# Tuning a minibinder against an archaeal PadR-domain protein

The target is the transcription regulator PadR N-terminal domain-containing protein from Candidatus Bathyarchaeota archaeon.

Target sequence: MNSTSRGKYPRIGVPRGLLRHLSFQFLKEGPISGSEIADKIEEFADWRPSPGSIYPLLSHMQEKGLIKVHLDEDPNLKRFKITDAGREYVKEVLSHGDHLKSRNLNLRKMYWRIHMGMPGELYESLGALLDAVEENYMMHKGNDEASEGLKAALDSAVNEIREIDS

Starting binder: QELTDEEQFARELEAALALLDAFEAYLKSEGGEEREAAYQAFLEAAREAYRVGYENPPDPVDDIDDFDDEQIDYVAGRLLYEFFGL

Here is the predicted structure of the unmutated complex.
Amino acid sequence: MNSTSRGKYPRIGVPRGLLRHLSFQFLKEGPISGSEIADKIEEFADWRPSPGSIYPLLSHMQEKGLIKVHLDEDPNLKRFKITDAGREYVKEVLSHGDHLKSRNLNLRKMYWRIHMGMPGELYESLGALLDAVEENYMMHKGNDEASEGLKAALDSAVNEIREIDS
Amino acid sequence: QELTDEEQFARELEAALALLDAFEAYLKSEGGEEREAAYQAFLEAAREAYRVGYENPPDPVDDIDDFDDEQIDYVAGRLLYEFFGL
Repeated sequence: MNSTSRGKYPRIGVPRGLLRHLSFQFLKEGPISGSEIADKIEEFADWRPSPGSIYPLLSHMQEKGLIKVHLDEDPNLKRFKITDAGREYVKEVLSHGDHLKSRNLNLRKMYWRIHMGMPGELYESLGALLDAVEENYMMHKGNDEASEGLKAALDSAVNEIREIDS
Repeated sequence: QELTDEEQFARELEAALALLDAFEAYLKSEGGEEREAAYQAFLEAAREAYRVGYENPPDPVDDIDDFDDEQIDYVAGRLLYEFFGL
């Protein structure tokens, strides 16, 4: 369950190491501030890291030369950008590759089959859709027109699915 | 003694992978006692992943010793989602 139920389930946030890893992922996407990272973590995990959590992480990354201050026109917003050293550092820490992706997809199919009772041809088609989306994205990475086309196809599929037996 | 930041993430990921293994075993289990045992092992893997990830939490969190099985099941789901998108 990705959303919280107030008062029944504990608010646990994200583990300290994962918080740092996610922060690096957002820094890889472009210049970003501590408050903007907190916003993205909140969207991801439905929990917002405190300034006492996020800013010491950023300070430590900066001390290690993994990020640096990015000059920005907004004087109220201090953004950071990842350095080449930071990009290499992240690659060295994590390398689980295609094995994890394939395993996760197989676990999703198993969940759909066993827990949801989804029939075989349906969960295989759903898995094939996910594979196609990922393959297309990786093949055309960085191409804005291709990305817009992929999004349009996905939006169309969602609309068609939602209209089944309305 | 003191873990580096990359060692902590690696520990968290290792525990999350053990949790994923336990989830897979639960999904593959037969009914009855085998499934119940697999479920309890899944919850225990979640308890361990929580302990590893929140040993020194970025923000205060609740004590796992106070969590019942339903709450641990919720924690397992959060960790599987956060690490693996499940």

All structures and binding outcomes here are computed rather than measured.

## 1. L17E and P57N

Binder Leu17 grazes target Leu100 and Arg103, while Pro57, in a loop, has no lasting contact. The modeled complex suggests that L17E with P57N tightens binding, and this candidate becomes the running best. Glu17 has no steady partner and Asn57 only brushes target Val14 and Ser53, so the contacts do not explain the gain.

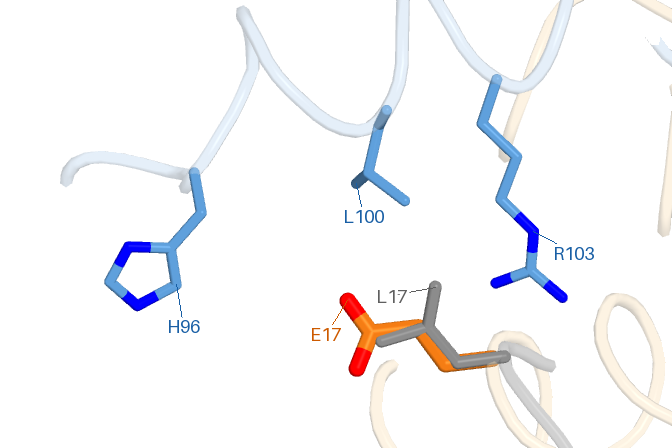
L17E, with the old side chain gray, the new one orange, and target His96, Leu100 and Arg103 blue. Here and below, any dashes link polar atoms that lie close in one sampled model; the text goes by what most predictions agree on, which may be fewer bonds.

## 2. A15K and D62P

Binder Ala15 does not engage the target, and Asp62 skims target Pro10 and Arg11. Predicted affinity after A15K and D62P is about unchanged, so neither is kept. Pro62 settles on target Pro10 as binder Gln71 leaves it, perhaps an even trade.

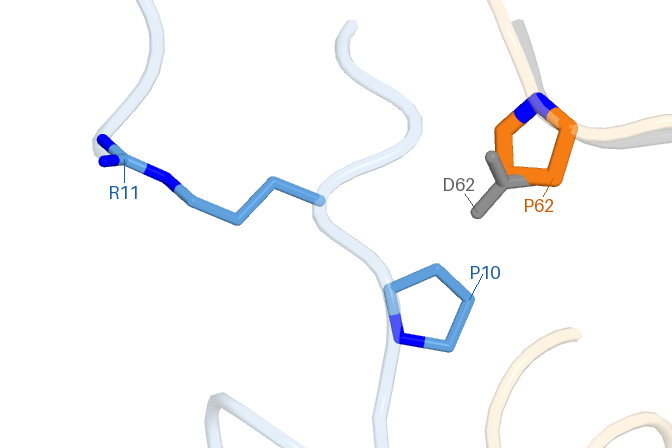
D62P beside target Pro10 and Arg11.

## 3. Y54I and Y74V

Binder Tyr54 lies along target Ile12 to Pro15 and hydrogen-bonds to the Gly13 backbone; Tyr74 covers target Tyr9 and Pro10. With Y54I and Y74V, the binder is expected to bind far less tightly. No reliable complex emerges. Short branched side chains probably cover this extended loop poorly, and isoleucine cannot supply the hydrogen bond.

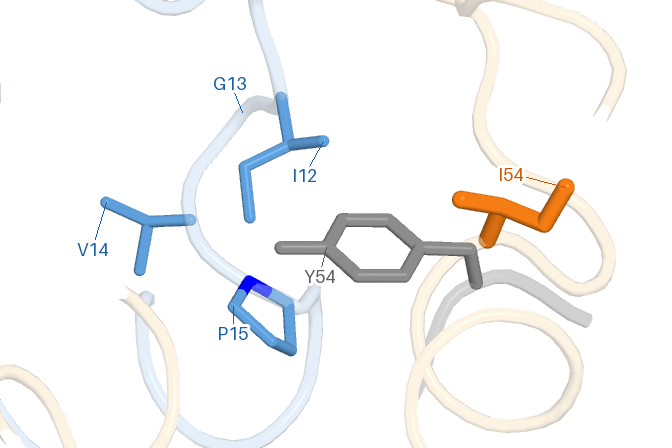
Y54I beside target Ile12, Gly13, Val14 and Pro15.

## 4. D21H and E24M

Binder Asp21 and Glu24, a helical turn apart, both form salt bridges with target Arg103. Combining D21H and E24M is predicted to strongly disfavor binding. The binder's placement becomes uncertain, plausibly because the arginine loses its acidic partners.

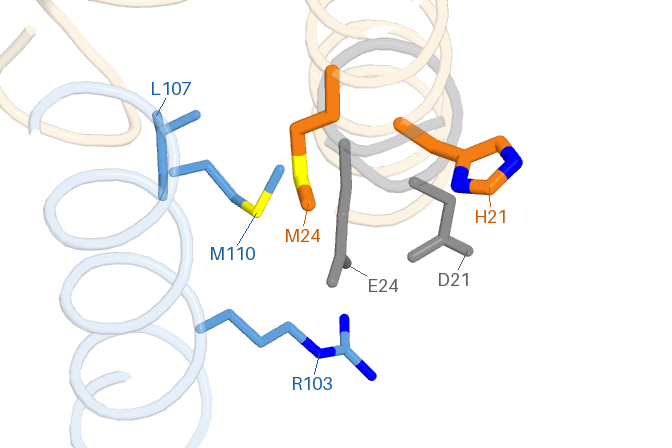
E24M and D21H near target Arg103, Leu107 and Met110.

## 5. E6L and K28Y

Binder Glu6 pairs with target Arg20 and Lys64 and hydrogen-bonds to Tyr89; Lys28 rests on target Met110. The E6L/K28Y variant probably binds worse, according to the model. Leu6 and Tyr28 still touch target Tyr89 and Met110, so the lost polar contacts are a likely cause, though neither change is tested alone.

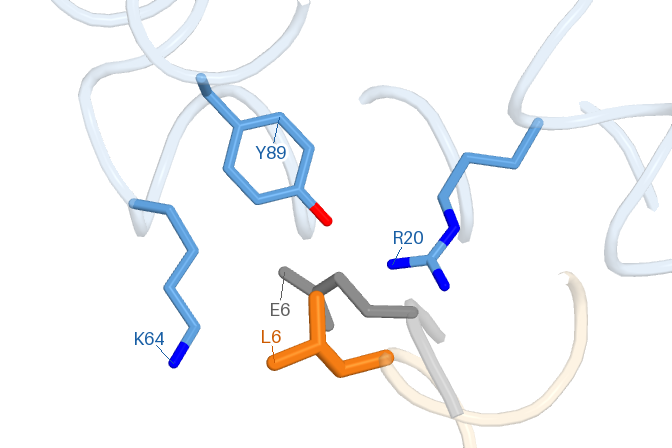
E6L among target Arg20, Lys64 and Tyr89.

## 6. E17S and Y74V

Binder Glu17 has no steady partner, while Tyr74 spans target Tyr9 and Pro10. The modeled complex suggests that E17S with Y74V loosens binding. Ser17 stays unengaged and Val74 reaches only target Tyr9, so thinner coverage of the loop may be responsible. The steeper drop in candidate 3 hints that Y54I did harm of its own.

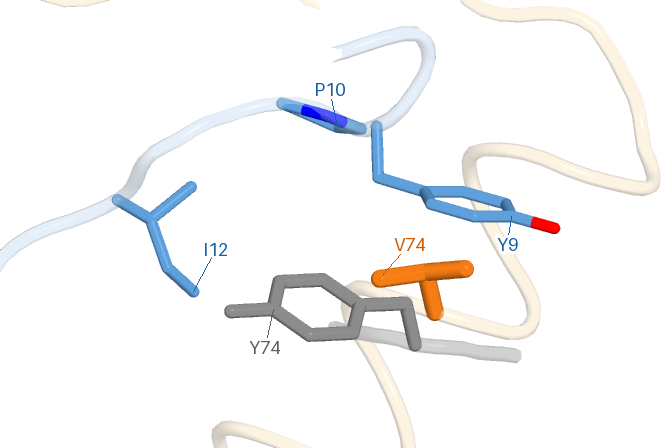
Y74V near target Tyr9, Pro10 and Ile12.

## 7. D5L and F84L

Binder Asp5 pairs with target Arg20 and hydrogen-bonds to His60; Phe84 lies against target Leu100, its backbone bonded to Asn104. Computed affinity after D5L and F84L is greatly reduced. Leu5 keeps its neighbors without the polar bonds, Leu84 hardly reaches target Leu100, and binder Tyr81 leaves target Phe44. Either change could contribute.

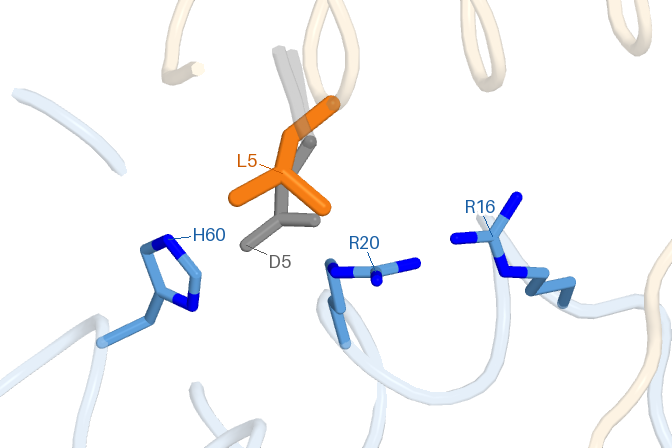
D5L near target Arg16, Arg20 and His60.

## 8. K28Y and L79K

Binder Lys28 touches target Met110, and Leu79 sits on target Pro15. With K28Y and L79K, the binder is expected to bind much less tightly. Tyr28 keeps its contact, but Lys79 only grazes target Gly13 and Pro15. A charge probably suits this nonpolar spot poorly, although K28Y, also present in candidate 5, may share the blame.

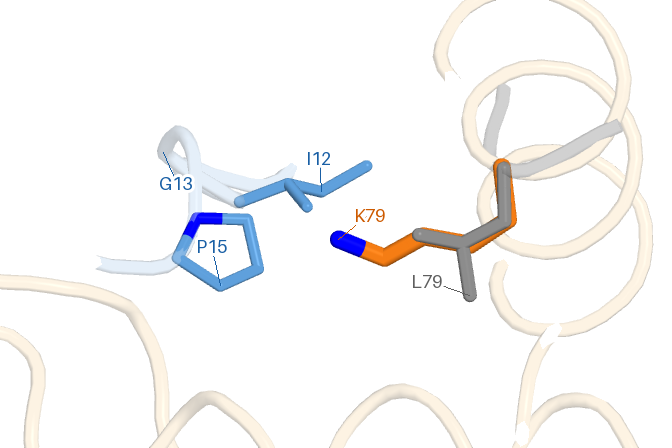
L79K near target Ile12, Gly13 and Pro15.

## 9. Q8Y, F9Y, L27I and P60E

Binder Phe9 fits against target Gly17, Leu18 and His21, and Leu27 against target Leu107 and Met110; Gln8 and Pro60 make only glancing contact. Together, Q8Y, F9Y, L27I and P60E are predicted to heavily disfavor binding. With no trustworthy structure, the loss cannot be traced to any one change.

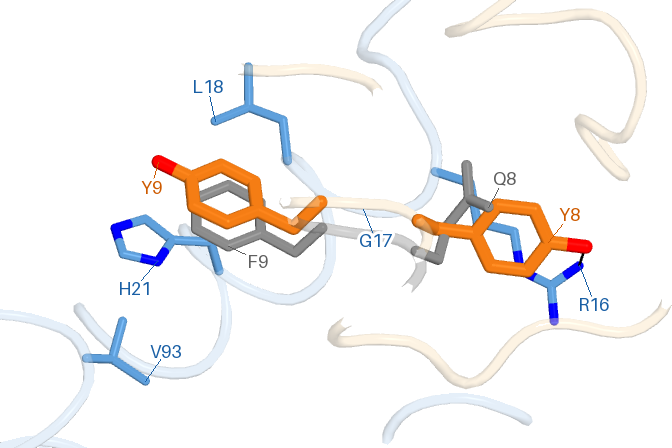
F9Y and Q8Y near target Arg16, Gly17, Leu18 and His21.

## 10. V75Q and R78L

Binder Val75 and Arg78 both touch target Ile12, and Arg78 hydrogen-bonds to the backbone of target Ala45. The V75Q/R78L variant is predicted to bind far worse. The model finds no convincing arrangement. A polar glutamine against the isoleucine, the lost reach at position 78, or both may be responsible.

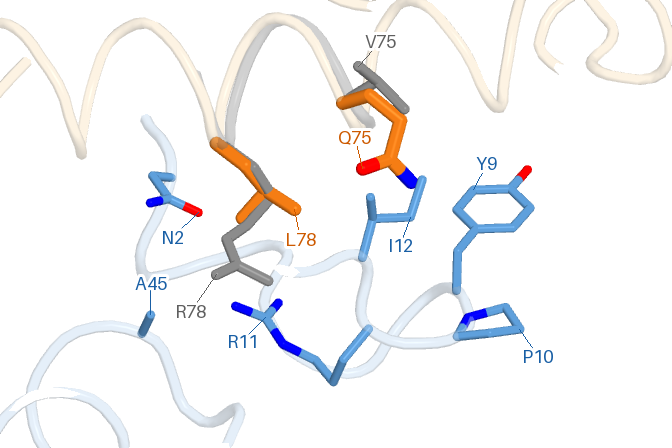
V75Q and R78L near target Pro10, Ile12 and Ala45.

## 11. L20Q and R78W

Binder Leu20 lies against target Arg103 and Leu107, while Arg78 links target Ile12 and Ala45. The modeled complex suggests that L20Q with R78W loosens binding. Gln20 gains hydrogen bonds to target Leu100 and Asn104, but these may not repay the cost of burying an amide. Trp78 loses the backbone bond, and its bulk may explain why binder Leu79 leaves target Pro15.

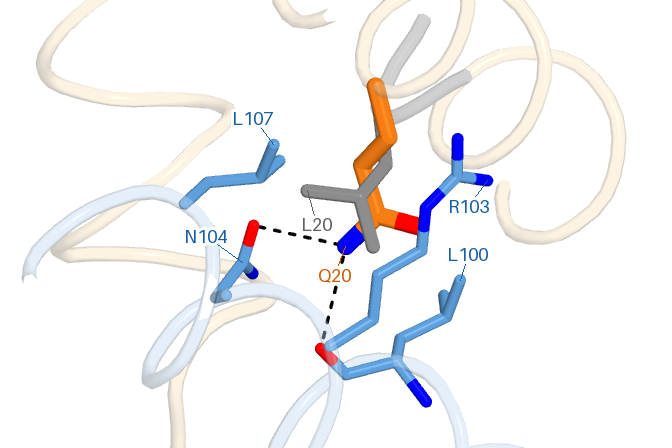
L20Q among target Leu100, Arg103, Asn104 and Leu107.

## 12. D5Q, E12Y, Y26H and L79I

Binder Glu12 hydrogen-bonds to the backbone of target Arg16, Gly17 and Leu18. Binder Asp5, Tyr26 and Leu79 meet target Arg20, His115 and Pro15, respectively. Predicted affinity after D5Q, E12Y, Y26H and L79I is sharply reduced, and no dependable complex forms. E12Y is a natural suspect, since a carboxylate suits the exposed amides at the start of a target helix, but it is not isolated here.

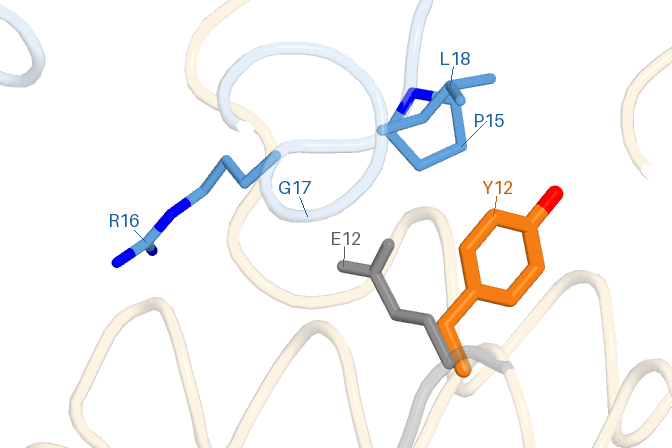
E12Y beside target Pro15, Arg16, Gly17 and Leu18.

## 13. F9I, L20R, E55Q and F83I

Binder Phe9 and Phe83 both touch target Leu18, Leu20 meets target Arg103 and Leu107, and Glu55 has no lasting contact. With F9I, L20R, E55Q and F83I, the binder is expected to bind far less tightly. Its position is unresolved, but losing the rings and setting an arginine beside target Arg103 could each hurt.

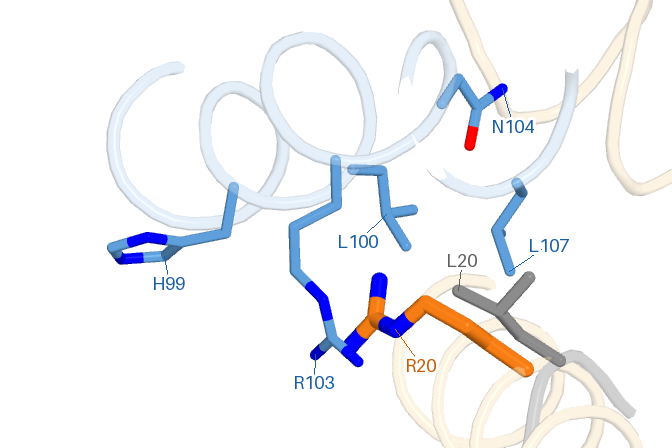
L20R near target Leu100, Arg103, Asn104 and Leu107.

## 14. F9W, Y26E, R78K and E82F

Binder Phe9 contacts target Gly17, Leu18 and His21, and Tyr26 touches target His115. Binder Arg78 reaches target Ile12 and Ala45, and Glu82 lies on target Val14 and Phe44. Together, F9W, Y26E, R78K and E82F are predicted to favor binding, and all four enter the running best.

Phe82 spreads across target Ile12, Gly13, Val14, Phe44 and Ala45. Trp9 keeps the old contacts, Glu26 disengages, and Lys78 holds only target Ile12. Replacing a charge with a ring on this nonpolar patch is the likeliest gain, though the other changes may contribute.

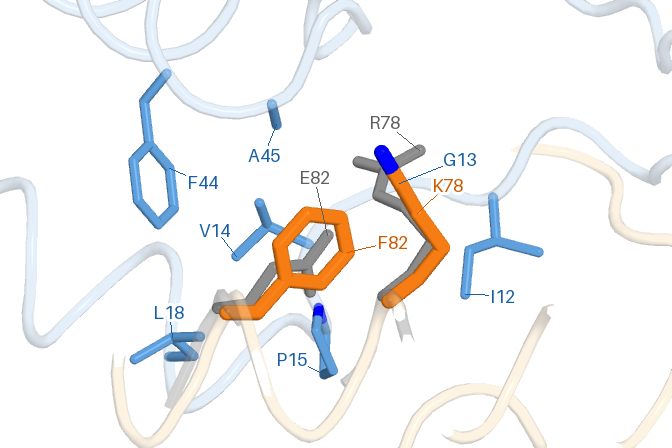
E82F and R78K near target Ile12, Val14, Phe44 and Ala45.

## 15. D62P and F67L

In the binder's loop, Asp62 brushes target Thr4 and Pro10, and Phe67 rests on that same proline. The D62P/F67L variant probably binds better, according to the model, and becomes the running best. Both new residues meet target Pro10, while binder Asn57 and Pro58 pick up target Arg16. Proline may steady the loop, but it brought no net gain in candidate 2, so F67L or the altered background may matter.

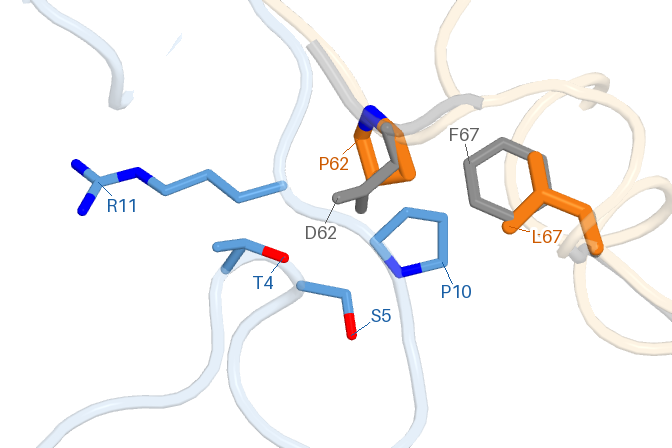
D62P and F67L near target Thr4, Ser5, Pro10 and Arg11.

## 16. L13R and L86V

Binder Leu13 touches target His96, and Leu86 touches target Leu107. The modeled complex suggests that L13R with L86V leaves binding about the same, and neither is kept. Arg13 has no steady partner and Val86 merely skims target Arg108 and Lys109, so the old contacts seem peripheral.

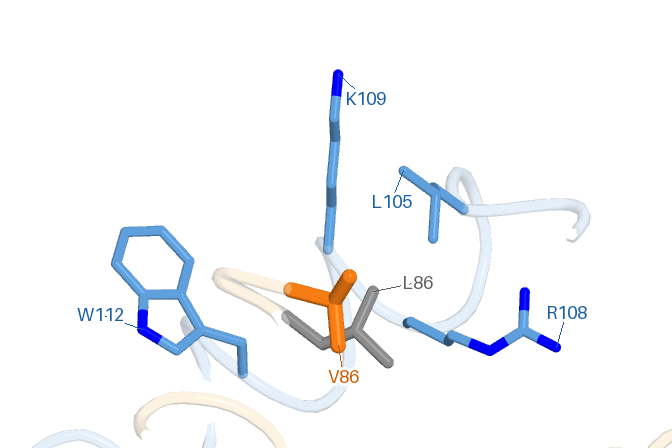
L86V, with the old binder laid onto the new pose, near target Leu105, Arg108, Lys109 and Trp112.

## 17. D5L and D21G

Binder Asp5 and Asp21 form salt bridges with target Arg20 and Arg103, respectively. Computed affinity after D5L and D21G is reduced. Leu5 lies against target Arg16, Arg20 and Leu57, while Gly21 loses contact. Nonpolar packing apparently cannot replace the charge pairs, and glycine may also weaken the helix.

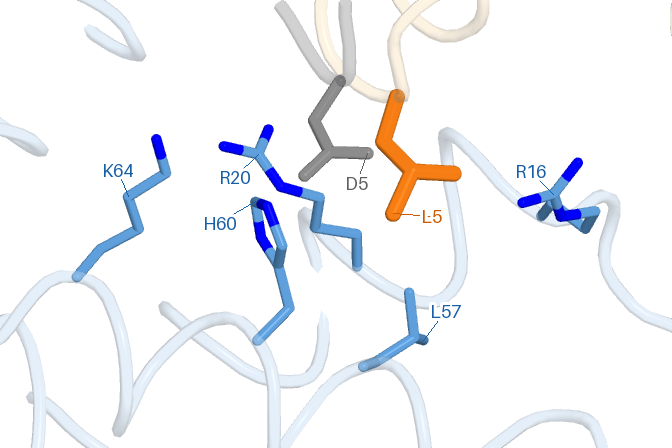
D5L among target Arg16, Arg20, Leu57 and His60.

## 18. E17I and F82S

Binder Glu17 now touches target Leu100, and Phe82 bridges the target's Ile12 loop and Phe44. With E17I and F82S, the binder is expected to bind less tightly. Ile17 keeps its contact, whereas Ser82 retains only target Phe44, supporting the idea that this patch needs a large nonpolar side chain.

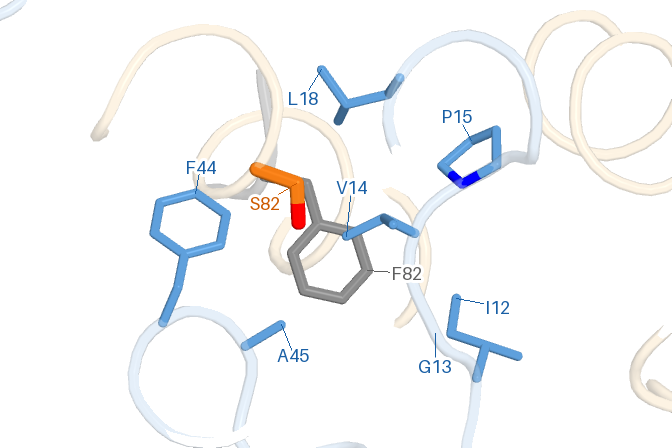
F82S near target Ile12, Val14, Phe44 and Ala45.

## What this target wants

The overall best is candidate 15, predicted to bind far better than the start. It carries F9W, L17E, Y26E, P57N, D62P, F67L, R78K and E82F.

Final binder: QELTDEEQWARELEAAEALLDAFEAELKSEGGEEREAAYQAFLEAAREAYRVGYENNPDPVPDIDDLDDEQIDYVAGKLLYFFFGL

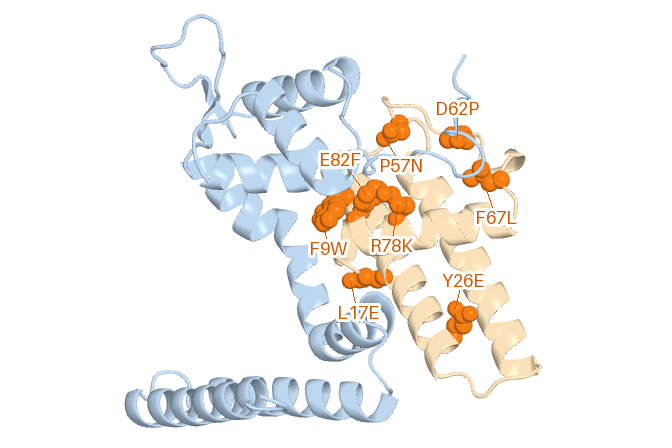
The final complex, with the target pale blue, the binder pale orange, and side chains that differ from the start as orange spheres.

Because the changes come in groups, individual preferences are inferred. The predictions favor nonpolar cover for the target's Tyr9 to Leu18 stretch: aromatic rings at binder positions 9, 54, 74, 82 and 83, aliphatic side chains at 75 and 79, and Pro62 with Leu67 against target Pro10. Binder position 78 accepts long, basic arginine or lysine.

They also favor acids at binder positions 5 and 6 for target Arg20 and Lys64, at 12 for the backbone of target Gly17 and Leu18, and at 21 and 24 for target Arg103, with binder Leu20 alongside. They disfavor removing those acids, shrinking those rings, or placing polar side chains at binder positions 20, 75 and 79.